Side-chain swaps in a minibinder against VirB7

The target is the type IV secretion system putative lipoprotein VirB7, from Bacteroidota.

Target sequence: MKKIVFFTLILAGLASCQNATDVPQLELTLSKEIKKNTELSTFIMQAKDNANELARGCVEMHEKAQQYLTVNFDSLDTAQQEQLVKLDYEYVEMWYKFNVKFTEQTVQLMEYLKDESIPKEELIEMGKSIAQVNTFVQELKDTYGQDLKLDPYPAPVQ

Starting binder sequence: NDDDDEELKDMKNTVKFVKELRKEDKGFHSKLIFYAILKKVYKKVDDLDDLKKETKKEIKELLEEIEEDMIELLKEMQ

Computed backbone of the complex, before any changes:
């Protein structure tokens, strides 16, 4: 792992184009088709909640790392270096935990979609809501995660 | 038949919806949902008139693309 490049890119990515003190939050308005289906509503709302938890974690990790912005890793004392290594581990673990929840939802979705009686219109509305979640998570990856090599186990979020 | 024409129009709009959304949304959950949507449309087209072969072919090709996408993502999981 290239310690200096890895840490610098995280801080640069967070500081470049965004207000790091704002926590992005996904807000979903569920359609009537979704609201009347408890299982589907629960699935979509859980996907939203997982994405928003990830967003809060990303901002929290950014705030913890901010005191080391533009600091050369080798110029830090031992305690500071250990703190940065710990933050990097916590950051990777946070994304890993999100990926575990994503995989659990994949299984749930595959079982749900076995029901061929689900109306096409319900699936379309589901697709619209899930696209918003995916777009939001991709923006988090682009802002906070692109400079990290995420553990590919479980599967990538994309 | 006017009812058949309206149903075909709805099917074409559904395919267009999936195609447009796939441009930006690469997520695995979305691929599962799109596949389920298109399978429903394909079954309906198959019950209709052979004269709608172009729409049926388009849906089949899109289903194959989504299937390949899902297989590729599953390979990345190993």
């Amino acid at each position: 792992m290239k310690k200096i490049v890895f840490f610098t890119l995280i801080l640069a990515g967070l500081a470049s184009c965004q207000n790091a003190t704002d926590v992005p939050q996904l807000e979903l308005t569920l359609s009537k088709e979704i609201k009347k289906n408890t299982e589907l509503s629960t699935f979509i709302m859980q996907a939203k909640d997982n994405a928003n938890e990830l967003a809060r974690g990303c901002v929290e990790m950014h705030e913890k790392a901010q005191q080391y912005l533009t600091v050369n890793f080798d110029s830090l004392d031992t305690a500071q270096q250990e703190q940065l290594v710990k933050l990097d581990y916590e950051y990777v673990e946070m994304w890993y935990k999100f990926n575990v929840k994503f995989t659990e939802q994949t299984v749930q979705l595959m079982e749900y979609l076995k029901d061929e009686s689900i109306p096409k219109e319900e699936l379309i509305e589901m697709g619209k809501s899930i696209a918003q979640v995916n777009t939001f998570v991709q923006e988090l990856k682009d802002t906070y995660g692109q400079d990290l090599k995420l553990d590919p186990y479980p599967a990538p979020v994309q | 038949n006017d009812d058949d024409d309206e149903e075909l129009k709805d099917m074409k709009n559904t395919v267009k919806f999936v195609k447009e959304l796939r441009k930006e949304d690469k997520g695995f959950h979305s691929k599962l949902i799109f596949y389920a949507i298109l399978k429903k449309v394909y079954k309906k087209v198959d019950d209709l008139d052979d004269l709608k072969k172009e729409t049926k072919k388009e849906i089949k090709e899109l289903l194959e693309e989504i299937e390949e996408d899902m297989i590729e993502l599953l390979k990345e999981m190993q």

All structures and binding effects described here are computed predictions, and none is an experimental measurement.

Q: The starting binder is the first baseline. Classify the predicted effect of its H29M swap on binding as increased, decreased or unchanged.

A: About unchanged, so the baseline stays. His29, in the binder's second helix, hydrogen-bonds to target Thr106 and the backbone of Phe102 while resting against Gln105 and Leu109. Methionine gives up those bonds but also reaches target Phe43 and Ile130. The added nonpolar contact may offset the lost polar bonds.

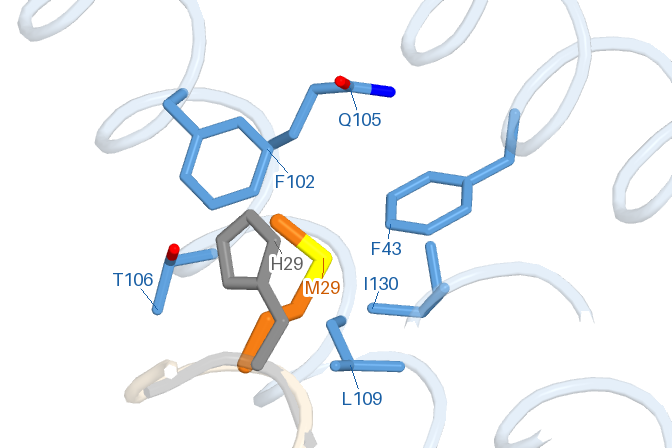
H29M beside target Phe43, Phe102, Thr106 and Ile130, with the old side chain gray, the new one orange and target residues blue. Only one of the repeated predictions is pictured each time, with dashes for its possible hydrogen bonds; the description keeps to bonds found in a majority of the models.

Q: Is predicted binding better after F28W, H29L and L32I, or not?

A: Not. It's far worse. In the binder's second helix, Trp28 keeps phenylalanine's contact with target Phe102 but loses Thr106. Leu29 meets the same residues methionine does, again without hydrogen bonds. Ile32 retains target Leu109 and Met110 and adds Thr106. The new shapes may fit poorly, but no single swap can be blamed.

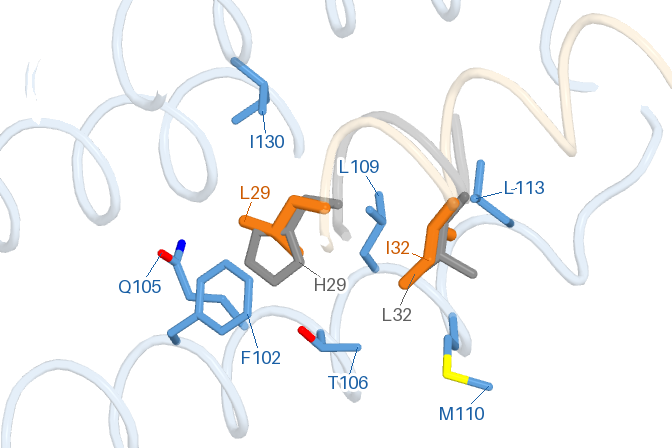
H29L and L32I with target Phe102, Thr106, Leu109 and Met110.

Q: Do G27L and L73T reduce the binder's predicted affinity?

A: Yes, it seems to drop sharply, and the model cannot place the binder reliably. In the baseline, binder Gly27 sits in a loop and grazes target Asn134, while Leu73 in the third helix has no stable target contact. Losing glycine's flexibility or leucine's bulk might disturb the binder's own fold.

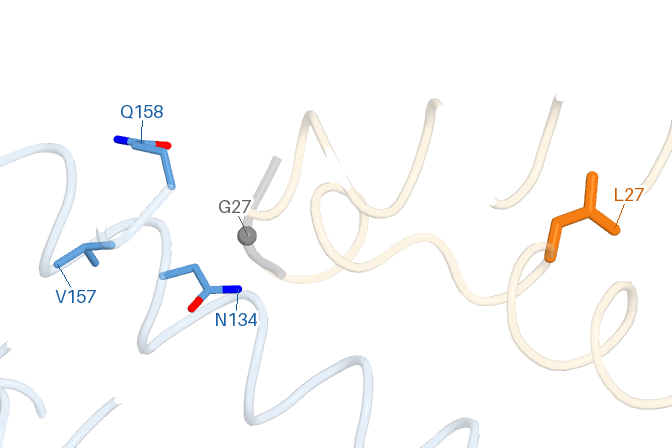
G27L laid onto the earlier design's pose, with target Asn134, Val157 and Gln158.

Q: Determine whether modelled binding rises after M11L and H29Q.

A: No, it stays roughly flat, and neither swap is kept. Leu11, in the binder's first helix, reaches target Lys120, which methionine does not steadily touch. Binder Gln29 preserves a hydrogen bond to target Thr106 but lacks histidine's backbone bonds and its contact with Gln105. Elsewhere, binder Thr14 and Lys40 gain target Ile124 and Pro119 respectively, while binder Phe28 leaves Phe102.

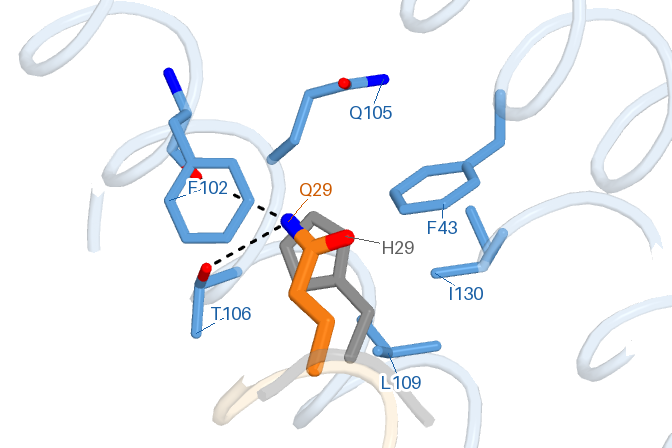
H29Q with target Phe102, Gln105, Thr106 and Leu109.

Q: Would F28H, H29F and L73Y be expected to strengthen the binder's grip?

A: No, the predicted grip weakens greatly, and no dependable bound arrangement emerges. Binder position 28 becomes more polar where it lay against target Phe102 and Thr106, position 29 loses its hydrogen-bonding groups, and position 73 takes a larger ring. This round cannot separate their effects.

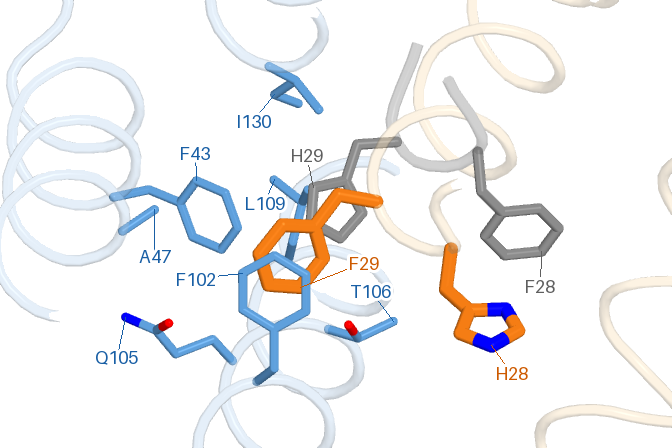
H29F and F28H with target Phe43, Phe102, Thr106 and Leu109.

Q: In what direction, if any, would D10A and F17L move predicted binding?

A: Downward. Both swaps trim the binder's first helix. Ala10 cannot make aspartate's salt bridge with target Lys120, and Leu17 touches target Ile124 without reaching Lys128 as phenylalanine does. Binder Thr14 also loses its hydrogen bond to Lys120, and binder Leu21 parts from target Ala131, suggesting that the helix loosens along its length.

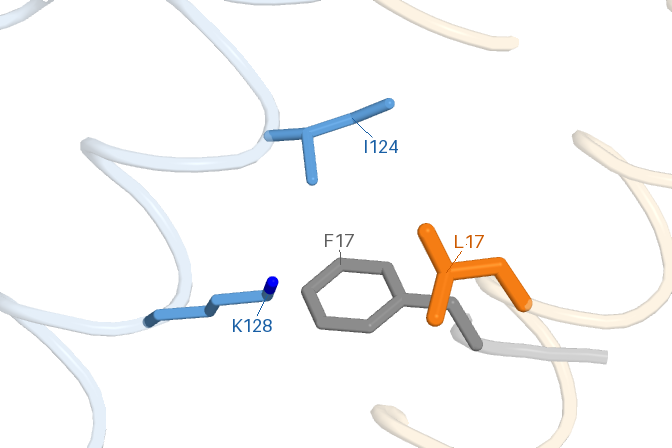
F17L with target Ile124 and Lys128.

Q: Classify the computed effect of D10N, F17M and L32D on binding as increased, decreased or unchanged.

A: Greatly decreased, with the binder's placement left uncertain. Binder Asn10 lacks the charge that paired with target Lys120, and Met17 replaces the ring that lay along target Ile124 and Lys128. Binder Asp32 brings a charge to where leucine met target Leu109 and Met110. Burying it there is plausibly costly, though all three swaps may contribute.

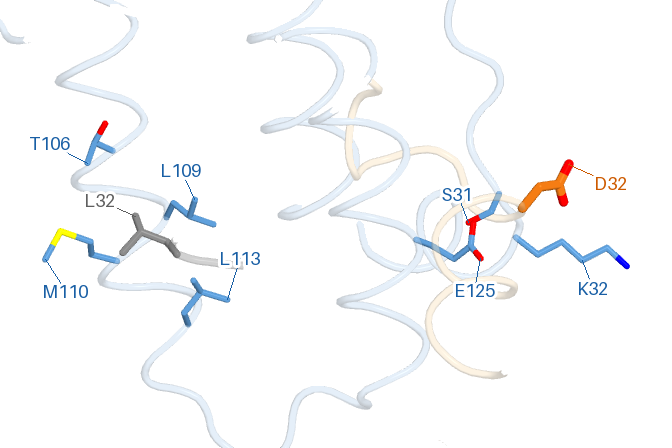
L32D laid onto the earlier design's pose, with target Thr106, Leu109, Met110 and Leu113.

Q: Is modelled binding better after H29F alone, or not?

A: Not. It's far worse. Binder Phe29 loses histidine's hydrogen bonds and adds target Phe43 and Ile130, just as methionine does without penalty. The contacts therefore do not explain the drop. One inference is that this site accommodates a flexible chain more easily than a rigid ring larger than histidine's.

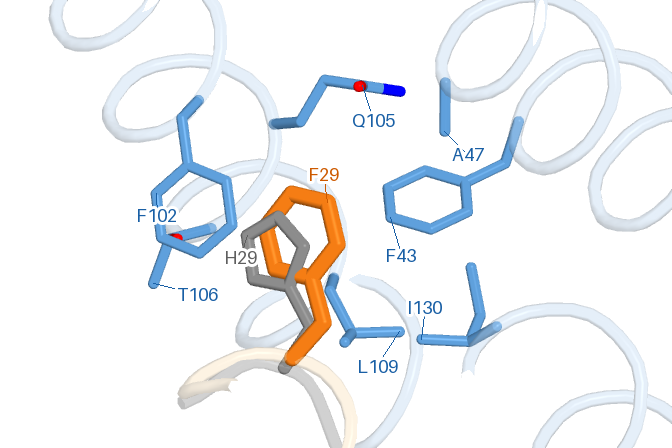
H29F with target Phe43, Phe102, Thr106 and Ile130.

Q: Do F17W, H29Q and L63K reduce the binder's predicted affinity?

A: No, it seems to increase, and all three swaps enter the baseline. Binder Trp17 lays a broader ring over target Ile124 and Lys128, and Gln29 hydrogen-bonds to target Thr106 and the Phe102 backbone. Position 63, in the third helix, stays off the interface.

Binder Met11 now touches target Lys120, binder Lys39 forms a salt bridge with Glu116, and binder Lys40 meets Pro119, although binder Phe28 loses Phe102. Since H29Q brings no gain alongside M11L, tryptophan is a plausible contributor, but no round isolates it.

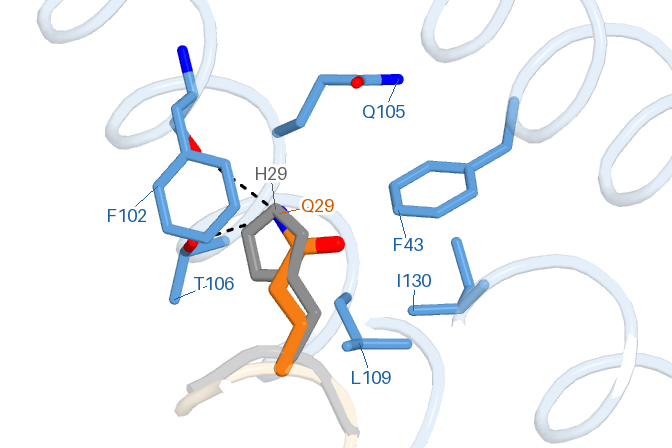
H29Q with target Phe43, Phe102, Thr106 and Leu109.

Q: Determine whether predicted binding rises after T14Y, I33V and V41A.

A: No, it falls steeply, and the model settles on no trustworthy complex. In the baseline, binder Thr14 hydrogen-bonds to target Lys120, which binder Val41 only brushes. Binder Ile33 nestles among target Leu109, Met126, Gly127 and Ile130. Valine could leave a gap there, and tyrosine could crowd Lys120, but their shares are unknown.

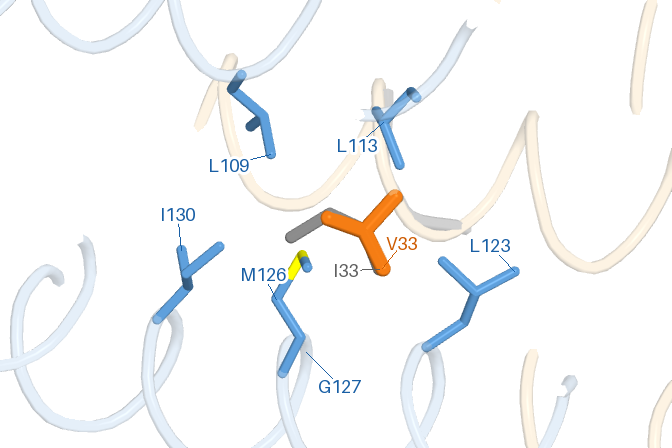
I33V with target Leu109, Met126, Gly127 and Ile130.

Q: Would M11L, Q29M and K44E strengthen the modelled grip on the target?

A: No, they weaken it. Glu44, in the binder's second helix, gains a salt bridge with target Lys120 where lysine had no steady contact. However, binder Thr14 loses its hydrogen bond to Lys120, and Leu11 only skims that residue. Binder Met29 trades glutamine's hydrogen bonds for wider contact, including target Phe43 and Ile130. The losses apparently outweigh the gains.

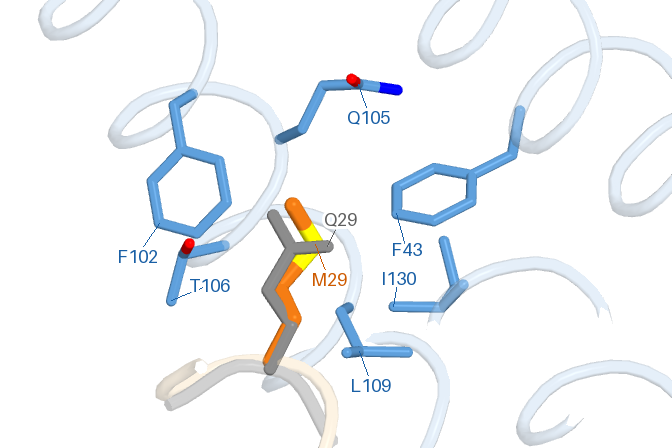
Q29M with target Phe43, Phe102, Thr106 and Ile130.

Q: In what direction, if any, would M11I and I37W move computed binding?

A: Far downward, leaving no reliable docked position. In the baseline, binder Met11 touches target Lys120, and Ile37 in the second helix fits against target Leu123 and Ile124. Tryptophan may be too bulky to let the helices close together, although the branched isoleucine at position 11 could also matter.

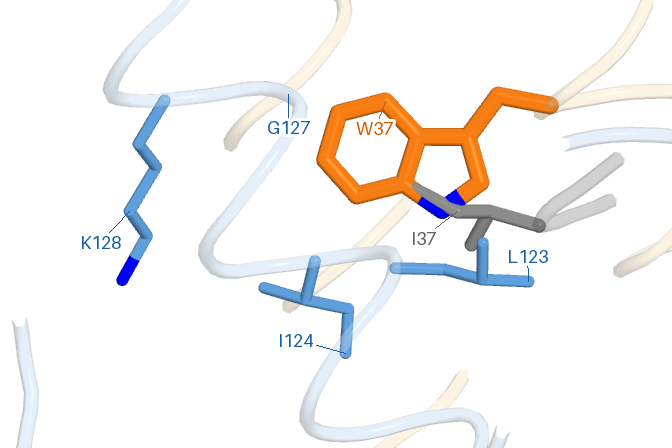
I37W with target Leu123, Ile124, Gly127 and Lys128.

Q: Classify the predicted effect of I71A on binding as increased, decreased or unchanged.

A: Increased, and Ala71 joins the baseline. Neither side chain at this third-helix position steadily touches the target. Next door, binder Met70 gains contact with target Met110, while binder Met11 and Lys39 lose their links to target Lys120 and Glu116. A smaller residue may let the helix settle differently, but the contacts do not clearly explain the gain.

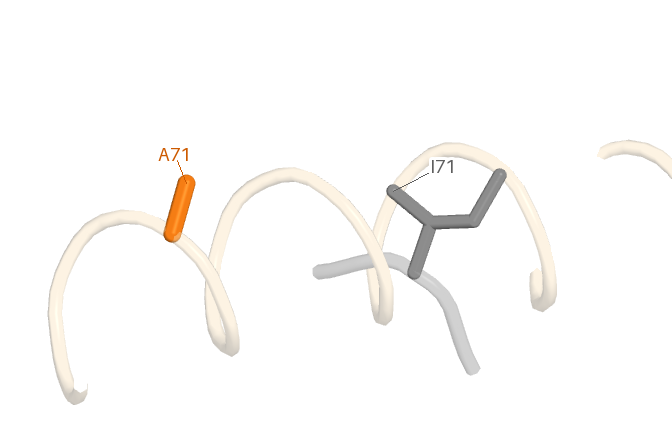
I71A with the old binder laid onto the new pose and no target residue close enough to draw.

Q: Is predicted binding better after D10S, L32K and M77A, or not?

A: Not. It's far worse, and where the binder sits becomes unclear. Binder Ser10 gives up the charge that paired with target Lys120, and Ala77 shortens a third-helix residue that grazed target Thr103. Binder Lys32 puts a charge where leucine met nonpolar target Leu109 and Met110. This echoes L32D, though both rounds also remove binder Asp10.

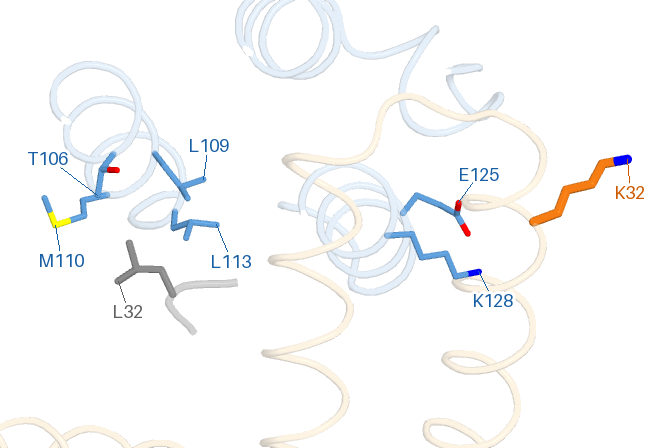
L32K laid onto the earlier design's pose, with target Thr106, Leu109, Met110 and Leu113.

Q: Do K9E and D47N reduce the binder's computed affinity?

A: Yes, it seems to decrease greatly. Binder positions 9 and 47, in the first and second helices, have no lasting target contact before or after, so the interface offers no explanation. Altered charge interactions within the binder are one possibility.

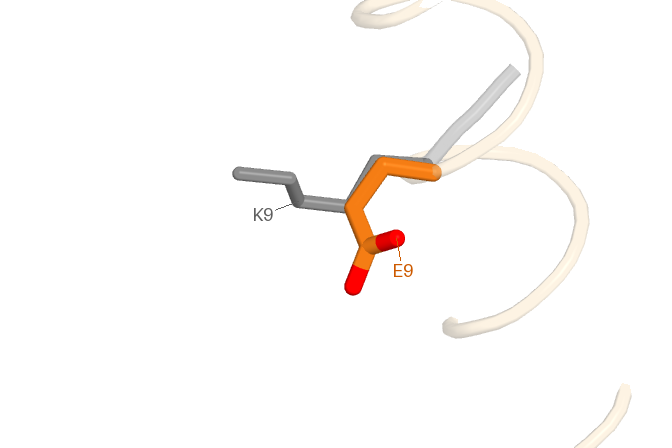
K9E, with no target residue near enough to draw.

Q: Determine whether modelled binding rises after Q29R, S30A and L32R.

A: No, it falls a long way, and the binder adopts a different pose. Binder Gln29 and Ser30 had hydrogen-bonded to target Thr106 and Asn134. Now Arg29 lies by target Asp88, Tyr91 and Tyr144, Ala30 brushes target Tyr153, and Arg32 forms a salt bridge with Asp88. Long, charged side chains probably suit the original, largely nonpolar site poorly.

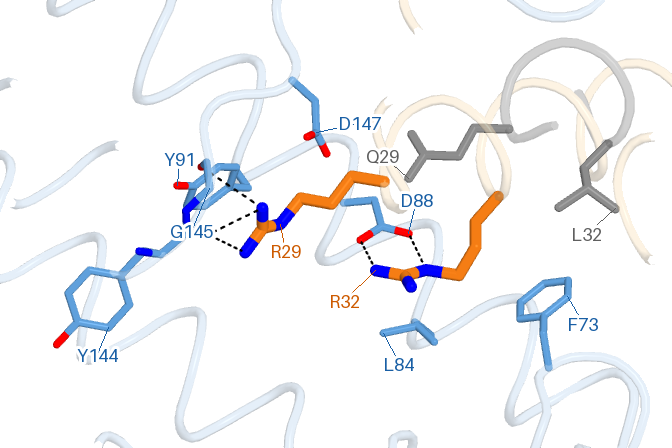
Q29R and L32R with the old binder laid onto the new pose, beside target Phe73, Leu84, Asp88, Tyr91 and Tyr144.

Q: Would E6D and M11L be expected to strengthen the binder's grip?

A: No, predicted binding stays roughly where it was, and the baseline stands. Both first-helix swaps are conservative. Binder position 6 remains acidic and off the interface, while Leu11 makes only glancing contact with target Lys120, which this baseline's methionine does not steadily touch.

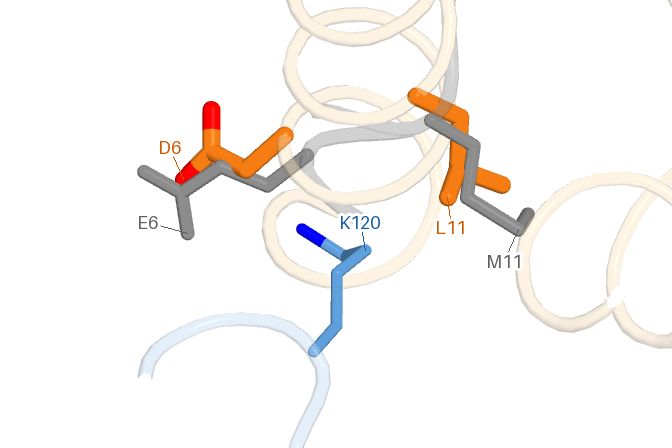
M11L and E6D with target Lys120.

Q: In what direction, if any, would D25V, K40N and M70Q move predicted binding?

A: In no clear direction, so the swaps are not kept. Val25, in a binder loop, retains target Ala131 but loses aspartate's hydrogen bond to Asn134, and binder Ser30 loses its own. The shorter binder Asn40 keeps the target's Ile118 backbone and Lys120 but releases Glu116, Pro119 and Leu123. Binder Gln70 scarcely reaches target Met110.

In possible compensation, binder Ala36 meets target Leu123, and binder Lys43 exchanges its salt bridge with Glu116 for a backbone hydrogen bond. The contacts do not fully explain why the losses cost so little.

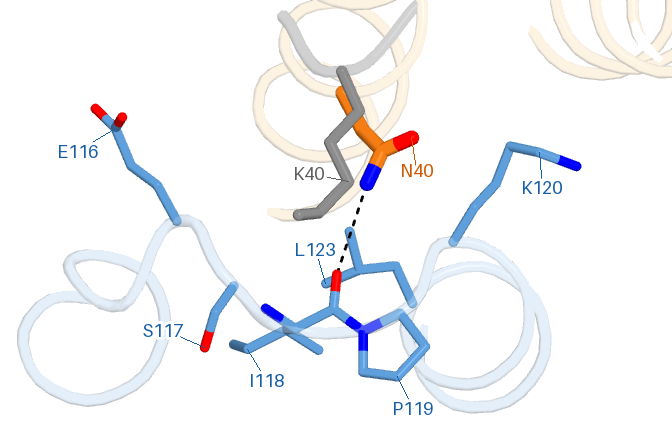
K40N with target Glu116, Ile118, Pro119, Lys120 and Leu123.

Q: Classify the modelled effect of L21Q and T55S on binding as increased, decreased or unchanged.

A: Increased, and both swaps are kept. Binder position 21, in the first helix, and position 55, in a loop, have no steady target contact in either the baseline or the variant. Elsewhere, binder Met11, Ala36 and Lys39 regain target Lys120, Leu113 and Glu116 respectively, while binder Met70 leaves Met110. The benefit seems indirect and cannot be assigned to either swap.

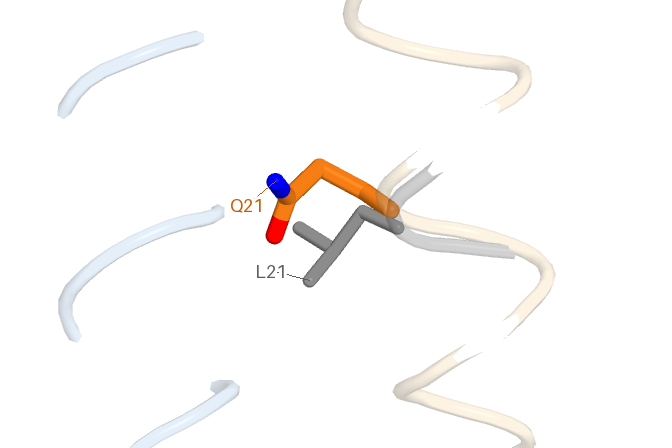
L21Q, with no target residue close enough to draw.

The best design overall carries F17W, L21Q, H29Q, T55S, L63K and I71A, and is predicted to bind far better than the start, with a confidently modelled interface.

Final binder sequence: NDDDDEELKDMKNTVKWVKEQRKEDKGFQSKLIFYAILKKVYKKVDDLDDLKKESKKEIKELKEEIEEDMAELLKEMQ

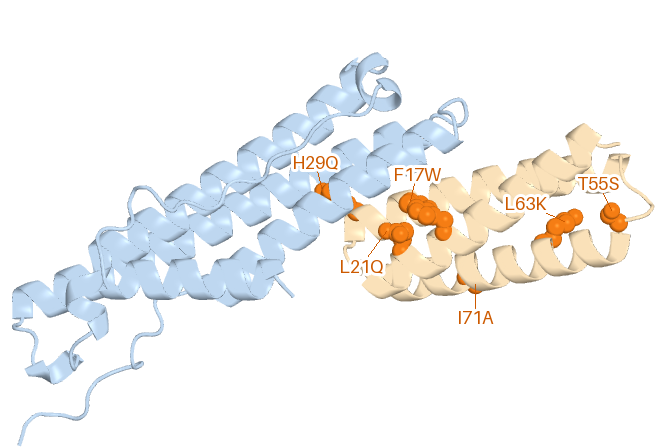
The whole final complex, with the target pale blue, the binder pale orange and side chains that differ from the start as orange spheres.

The predictions favor a binder whose second helix presents a nonpolar face of moderate bulk. Binder Leu32, Ile33, Ala36 and Ile37 cover the target surface around Leu109, Met110, Leu113, Leu123, Ile124 and Ile130, with binder Phe28 alongside at Thr106. At position 29, glutamine or histidine supplies a hydrogen bond to target Thr106. Methionine is tolerated in the starting design, whereas phenylalanine is strongly disfavored.

On the first helix, the favored designs keep Asp10 and Thr14 as polar partners for target Lys120, and an aromatic ring at position 17 across target Ile124 and Lys128. Around the rim, binder Lys39 and Lys43 pair with target Glu116, binder Lys40 holds the backbone of that loop, and binder Asp25 and Ser30 bond to target Asn134, though several rim contacts appear negotiable.

The predictions argue against charge at binder position 32, a large ring at 14 or 37, a shorter side chain at 33, and replacing Gly27 with leucine, although each warning rests on combined swaps. Residues off the interface also deserve care, since changing them can raise predicted binding or sharply lower it.